# Editing a minibinder against an HK97 gp10 family phage protein

The target is an HK97 gp10 family phage protein from Hyphomicrobiales.

Target sequence: MANDGLDDLMKAFDRVKKAPRDAVLKALATSAESIASTQRALAPEDTGALKDSITVTLPGQSTPPYSQPGGNRVAGDNEVIITVGDTDTRYPHLVEYGTSKTDAQPFFWPGFRLQRKRAQQRIDRAGRKALRDAWDGKSSE

Starting binder sequence: MTVEEAIELAEEIQEEAAREADRPPIPQLVLGLDDDGTPFVILRLYVFRGGKTITYTFRFPLDGDEVEDVEVTVEDEEEEQ

Computed backbone of the complex, before any changes:
């Protein structure tokens, strides 16, 4: 094994980049679920199918068919996607914005707004912890 | 622009489109990590107006206060299949 300072530095650098990434991605998924859960709680009670259609799509998975703004999108390896809608619920935007005959009952925007600050805090904490752990204890890879 | 200002602007854009009976779809909301490991949000809105689709794409760091990018594209609507 080449044991010069450059190789050791490059390995430590790589570890520092990877470990926070994994922890942050996990925290992103938890944060997305918190947003979606709040959106479900805000959605009108008489729209149980709408609540069920609020979906968090994890890396490598596909968004539901007919979800808005477009279904069947595969989430990248570093993405988490929040969508509304599926085969059984095709018009969630009409609930959010209302129509000429029905008042708006917003859930998407308020759910996102309410949870964004917590998401930032959770991810920041996870990143700091993972970075610390990478320097302290993850040398055994 | 601040992230809070961008979110307010995005919501206003969709509220305005809804008032004009355009009925935009639910925005695309993506939480992701960039190549540097920095968490970001993509918030993409679609507004249909005058035979055109206007796409507003806001990219901002999840853990910061400043918007990284705002992109606006305009496309003519094409015949549906």
């Amino acid at each position: 094994m080449a044991n010069d300072g450059l190789d050791d530095l490059m390995k430590a650098f790589d570890r520092v980049k990877k470990a926070p990434r994994d922890a942050v991605l996990k925290a992103l998924a938890t944060s997305a679920e918190s947003i979606a859960s709040t959106q479900r709680a805000l959605a009108p009670e008489d729209t149980g199918a709408l609540k069920d259609s609020i979906t968090v799509t994890l890396p490598g998975q596909s968004t539901p068919p007919y979800s808005q703004p477009g279904g069947n999108r595969v989430a990248g390896d570093n993405e988490v996607i929040i969508t509304v809608g599926d085969t059984d619920t095709r018009y969630p935007h009409l609930v959010e914005y209302g129509t000429s005959k029905t008042d708006a009952q917003p859930f998407f925007w308020p759910g996102f707004r309410l949870q964004r600050k917590r998401a930032q805090q959770r991810i920041d904490r996870a990143g700091r912890k993972a970075l610390r752990d990478a320097w302290d204890g993850k040398s055994s890879e | 622009m601040t992230v809070e200002e961008a979110i307010e602007l995005a919501e206003e854009i969709q509220e305005e489109a809804a008032r004009e009976a355009d009925r935009p779809p639910i925005p695309q909301l993506v939480l992701g990590l960039d190549d540097d490991g920095t968490p970001f949000v993509i918030l993409r809105l679609y507004v249909f107006r005058g035979g055109k689709t206007i796409t507003y794409t806001f990219r901002f760091p999840l853990d910061g206060d400043e918007v990284e990018d705002v992109e606006v594209t305009v496309e003519d609507e094409e015949e549906e299949q």

All structures and outcomes here come from a prediction model, so real binding may differ.

## The first strand and the loop before it

Q: Binder P25 sits in a loop, against target Q68 and P69. What does P25H do?

A: The modelled interaction stays about the same, and the starting binder remains the working design. Histidine keeps Q68 but loses P69, a contact that seems dispensable.

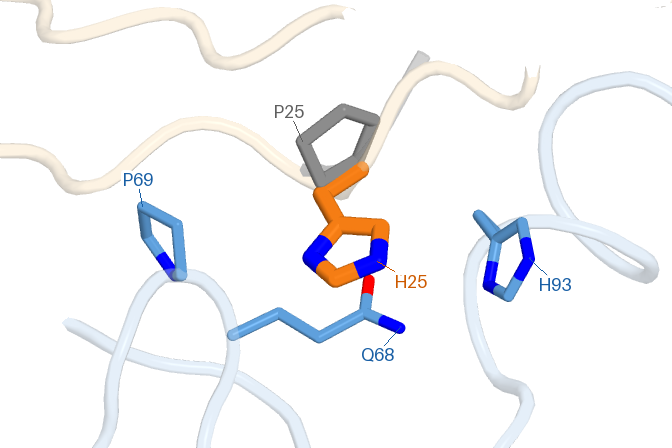
P25H beside target Q68, P69 and H93, with the old side chain gray, the new one orange and target residues blue. Each close-up shows one of several predicted models, with close polar atoms joined by dashes; a bond that most other predictions lack is treated as absent in the text.

Q: Next door, binder I26 nestles among target Q68, V84, P92, H93, E96 and F108, and its backbone hydrogen-bonds to Q68. How does I26L fare?

A: No real change is predicted, so it is not kept. Leucine holds the hydrogen bond and all the packing except with Q68. Similar size and hydrophobicity probably make it an adequate substitute.

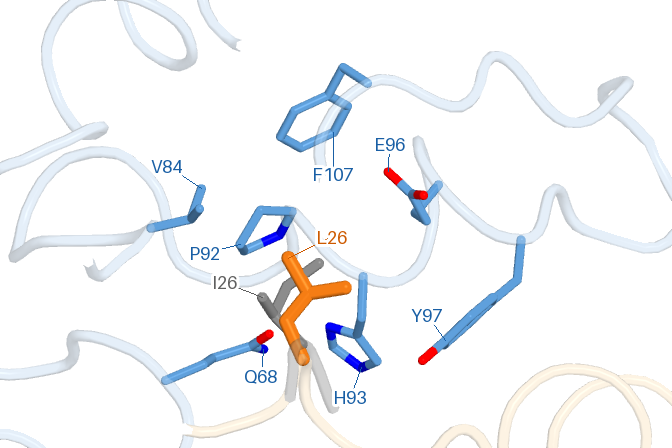
I26L among target Q68, V84, P92, H93 and E96.

Q: On the first strand, binder L33 touches target R21, V24, L25 and L28 and pairs its backbone with N78. What about L33Y?

A: This edit is expected to hurt and is dropped. Tyrosine keeps those contacts and adds hydrogen bonds to N78 and the R21 backbone, but binder E4 and I7 lose target R116. The larger ring may shift the whole binder.

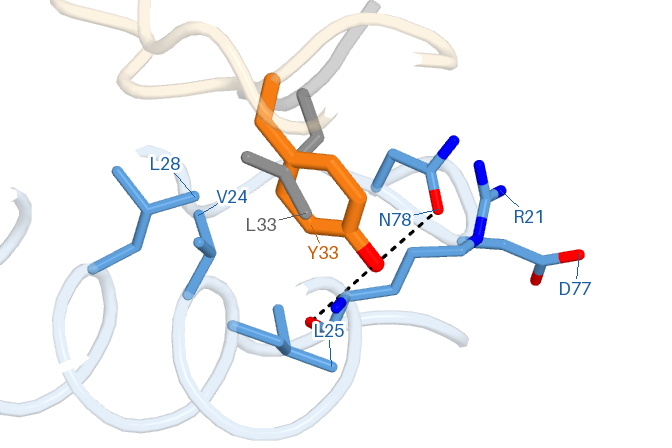
L33Y near target R21, V24, L25, L28 and N78.

Q: Back at binder P25, beside target Q68 and P69, what happens with P25S?

A: The modelled interaction gets stronger, and this becomes the working design. Serine touches P69 and hydrogen-bonds through its backbone to target Y97. Since histidine brought no gain, a small side chain may matter more than simply removing proline.

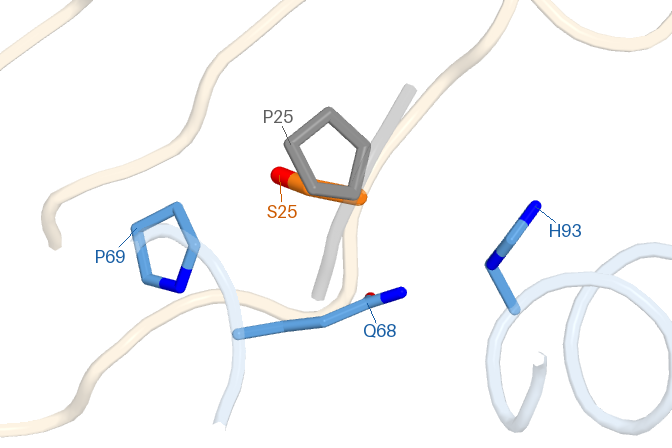
P25S with target Q68, P69 and H93.

Q: Binder L29 pairs with target I82 and touches I35, I82, F108 and F112. Binder F48 has no lasting target contact, while F60, on the third strand, grazes target F112 and R116. What do L29I, F48Y and F60W do together?

A: They are expected to help, and all three are carried forward. I29 loses only I35, Y48 stays off the target, and W60 settles against F112. Isoleucine suits strands and tryptophan offers more surface, but this candidate cannot apportion the credit.

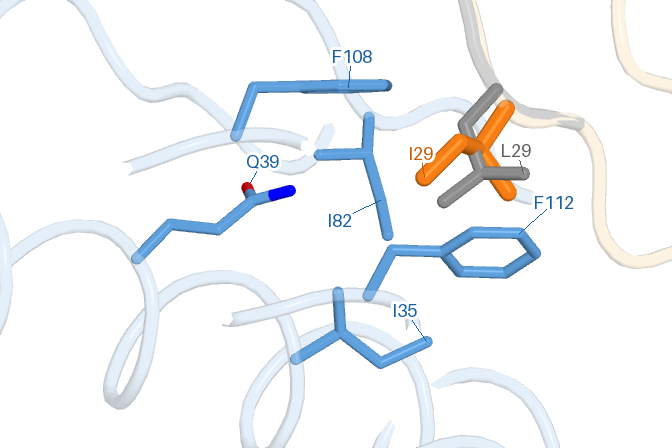
L29I beside target I35, I82, F108 and F112.

Q: Binder P27, just before the first strand, rests on target F108 and W109. How does P27Y fare?

A: The modelled interaction gets weaker, so proline stays. Tyrosine adds target V84, P92 and a hydrogen bond to the H93 backbone, while the binder's helix loses contacts with R116 and W109. The ring may be wedging the partners apart.

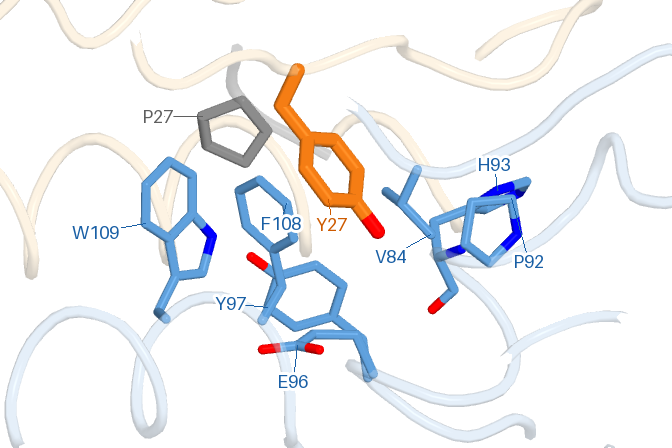
P27Y among target V84, P92, H93, F108 and W109.

## The helix and the far loop

Q: In the binder's helix, A10 touches target W109 and Q14 touches Y97. The backbone of binder loop residue D34 hydrogen-bonds to target R21. What comes of A10G, Q14R and D34F?

A: The set is expected to hurt badly and is discarded. G10 leaves W109, R14 still meets Y97, and F34 only brushes R21. Glycine may also loosen the helix, though no single edit can be blamed.

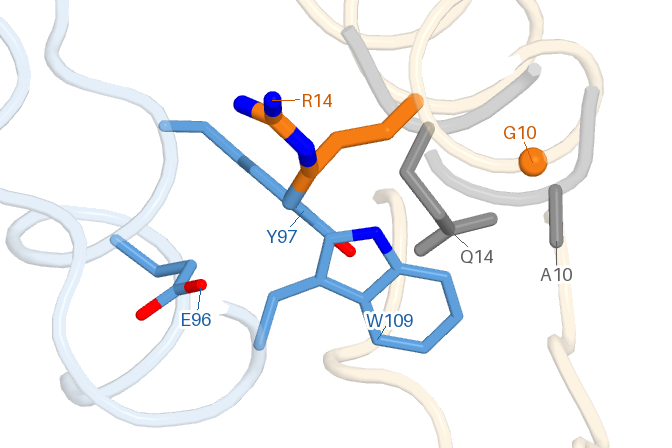
Q14R and A10G with target E96, Y97 and W109.

Q: Binder L62, in the loop after the third strand, touches target I123. What does L62P do?

A: The modelled interaction strengthens, giving a new working design. Proline keeps I123, packs against target Q120 and hydrogen-bonds to it through the backbone. Binder V41 and W60 now reach Q120 too, perhaps because a stiffer loop holds this region in place.

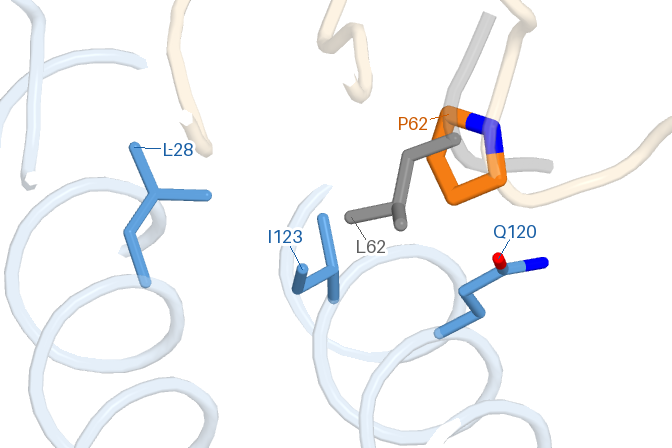
L62P near target L28, Q120 and I123.

Q: Binder W60 lies against target F112 and hydrogen-bonds to Q120. What if W60F restores the original residue?

A: The modelled interaction gets much weaker, and tryptophan stays. Phenylalanine still meets F112 but lacks the ring NH that can donate a hydrogen bond. Binder V41 also loses Q120, suggesting that tryptophan helps organize this patch.

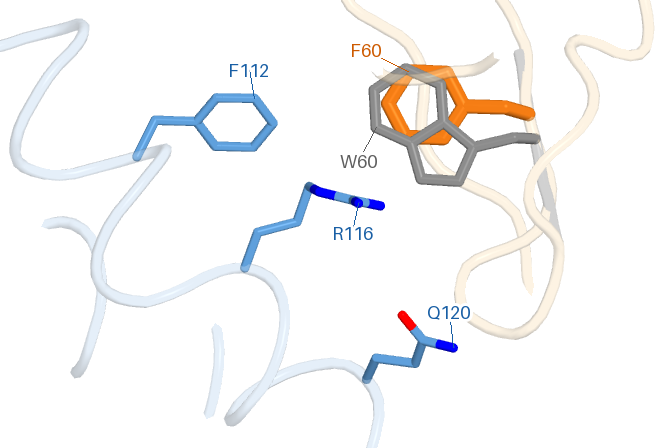
W60F with target F112, R116 and Q120.

## The loop pocket and the middle of the helix

Q: Binder I26 still fills the pocket around target V84, P92, H93 and F108. How does I26K compare?

A: It is expected to hurt and is set aside. Lysine leaves the pocket for target Y66, S67 and Q68, hydrogen-bonding to the Y66 backbone. Given that leucine was tolerated, the site probably prefers a hydrophobic side chain to a charged one.

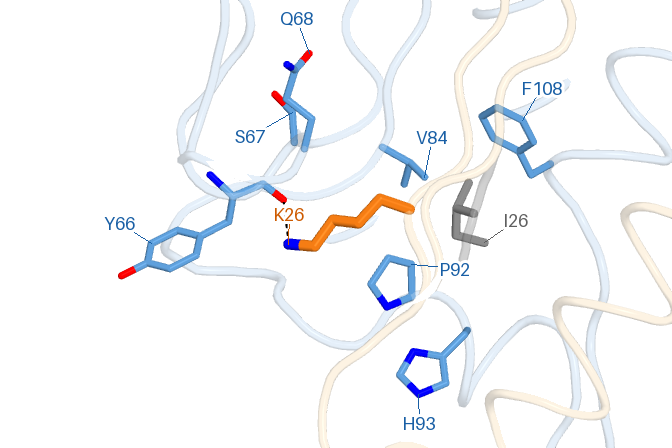
I26K with target Y66, S67, Q68, V84, P92 and F108.

Q: Binder E8, in the helix, only skims target R113. What is the effect of E8G?

A: The prediction hardly moves, and the working design stands. Glycine is just as marginal to R113, so this side chain seems to contribute little.

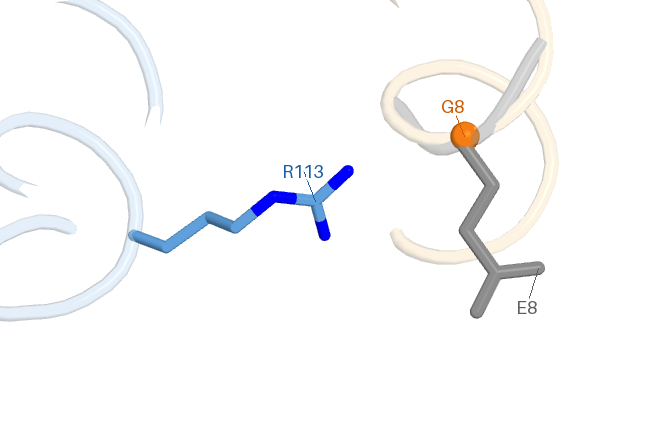
E8G near target R113.

## The strands and their neighbors

Q: Binder A10 touches target W109. Binder L31 pairs with target V80 and touches L28, S31, A32 and I123, while binder D63 lies against target D124 and forms a salt bridge with R128. What do A10K, L31R and D63E do?

A: Together they are expected to hurt severely and are rejected. The model cannot place the binder reliably, so there are no new contacts to read. Long, charged side chains at the snug positions 10 and 31 are plausible but unproven causes.

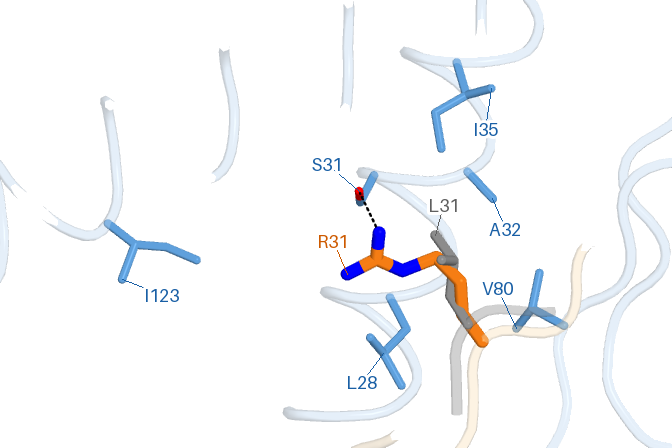
L31R among target L28, S31, A32, V80 and I123.

Q: Binder I26 occupies its pocket, Q28 touches target P69 and I81 and hydrogen-bonds to R73, and P62 meets target Q120 and I123. What follows from I26T, Q28E and P62D?

A: A far weaker modelled interaction rules them out. E28 gains a salt bridge with R73, but T26 keeps only V84 and P92, D62 loses I123, and binder W60 loses its hydrogen bond. Lost hydrophobic packing may outweigh the new charge pair, though the edits are not separated.

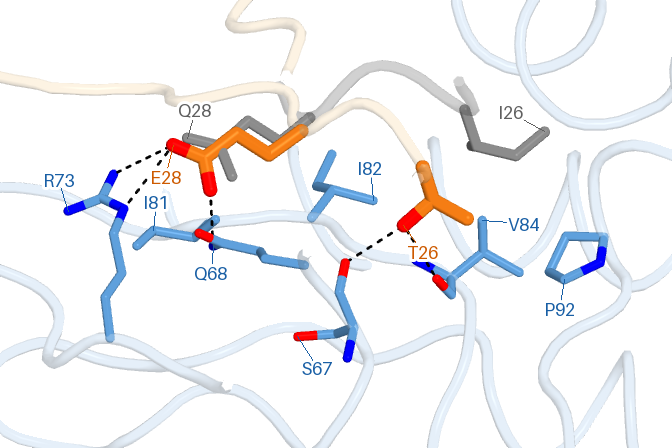
I26T and Q28E with target Q68, R73, I81, V84 and P92.

Q: On the second strand, binder L43 touches target W109 and F112. How does L43E fare?

A: It is expected to hurt a great deal, so leucine stays. Glutamate keeps W109 but loses F112, and the binder's helix loses contacts with W109 and R116. Burying a negative charge against these aromatic rings is probably costly.

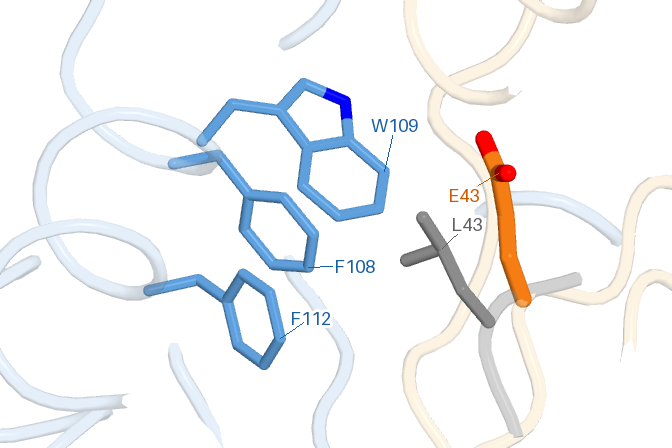
L43E against target F108, W109 and F112.

Q: Binder S25 hydrogen-bonds to target Y97, binder P27 rests on target F108 and W109, and binder F40 has no persistent target contact. What about S25F, P27M and F40R?

A: The modelled interaction weakens sharply, and none is kept. F25 trades Y97 for target H93, M27 moves into the pocket, and R40 stays off the target. Binder I26 loses Q68's hydrogen bond and its contact with V84. The bulkier pair may distort the loop, but R40 could also contribute.

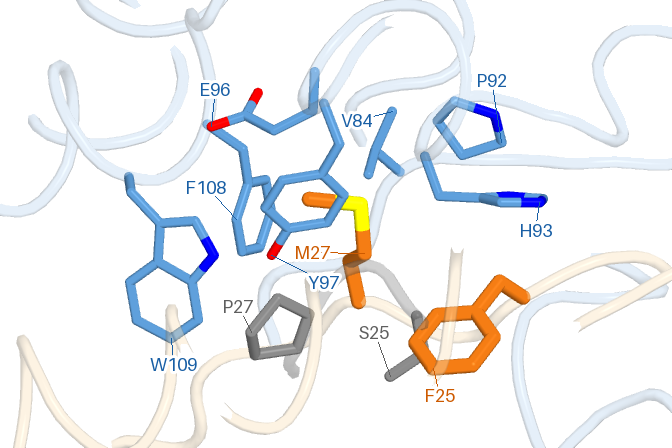
P27M and S25F among target V84, P92, H93, Y97 and F108.

Q: Binder L31 touches target L28, S31, A32 and I123. What does L31A do alone?

A: The modelled interaction is essentially unchanged, and the working design keeps leucine. Alanine gives up that packing but preserves the backbone pairing with target V80, which may be what matters here.

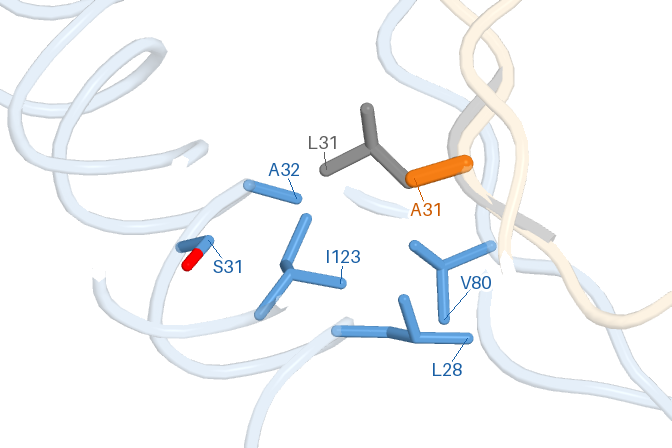
L31A with target L28, S31, A32, V80 and I123.

## The two ends of the helix

Q: Near the start of the helix, binder V3 touches target R116. What happens with V3L?

A: The modelled interaction becomes far weaker, so valine stays. Leucine still meets R116, while binder S25, V41 and L43 lose target Y97, Q120 and F112, respectively. A shifted pose is possible, but the local contacts do not explain so large an effect.

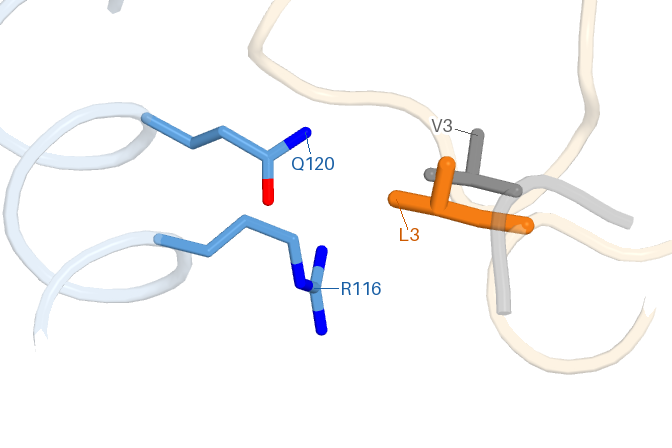
V3L beside target R116 and Q120.

Q: Toward the other end, binder A18 touches target Y97. How does A18G fare?

A: It is expected to hurt considerably and is not adopted. Glycine loses Y97. Because E8G was tolerated in the same helix, the missing methyl contact is a likelier cause than flexibility alone.

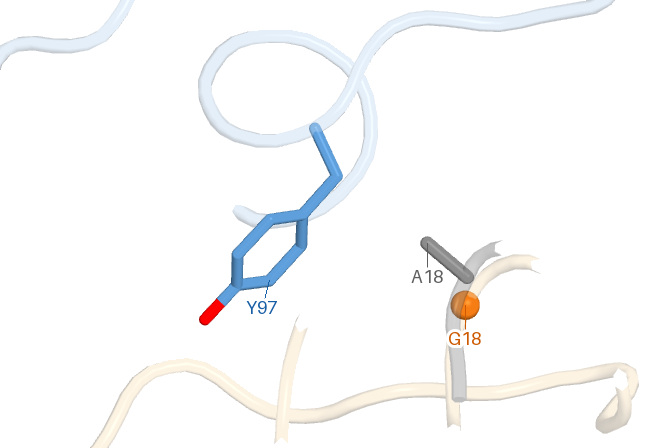
A18G next to target Y97.

## What the target wants

The best design carries P25S, L29I, F48Y, F60W and L62P. Its modelled interaction is much stronger than the starting binder's, and its interface is confidently predicted.

Final binder sequence: MTVEEAIELAEEIQEEAAREADRPSIPQIVLGLDDDGTPFVILRLYVYRGGKTITYTFRWPPDGDEVEDVEVTVEDEEEEQ

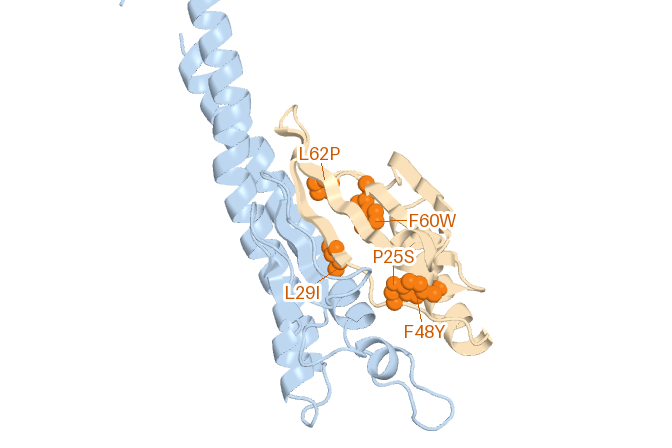
The final complex, with the target pale blue, the binder pale orange and side chains that differ from the start as orange spheres.

The predictions favor a binder strand whose positions 29, 31 and 33 pair with target I82, V80 and N78. Position 31 tolerates alanine, while 33 does better with leucine than tyrosine. In the preceding loop, they favor serine at 25, isoleucine or leucine at 26 for the pocket around target V84, P92 and F108, and compact proline at 27.

Target F108, W109 and F112 are best met by hydrophobic side chains, including binder I7, I29 and L43. Around target Q120 and I123, the preference is for tryptophan at binder position 60 and proline at 62. The helix does best keeping V3 against target R116 and A18 against target Y97.

The predictions argue against charges at binder positions 26 and 43, extra bulk at 3, 27 and 33, and glycine at 18. A new hydrogen bond or salt bridge is no guarantee of improvement when the rest of the interface loses its fit.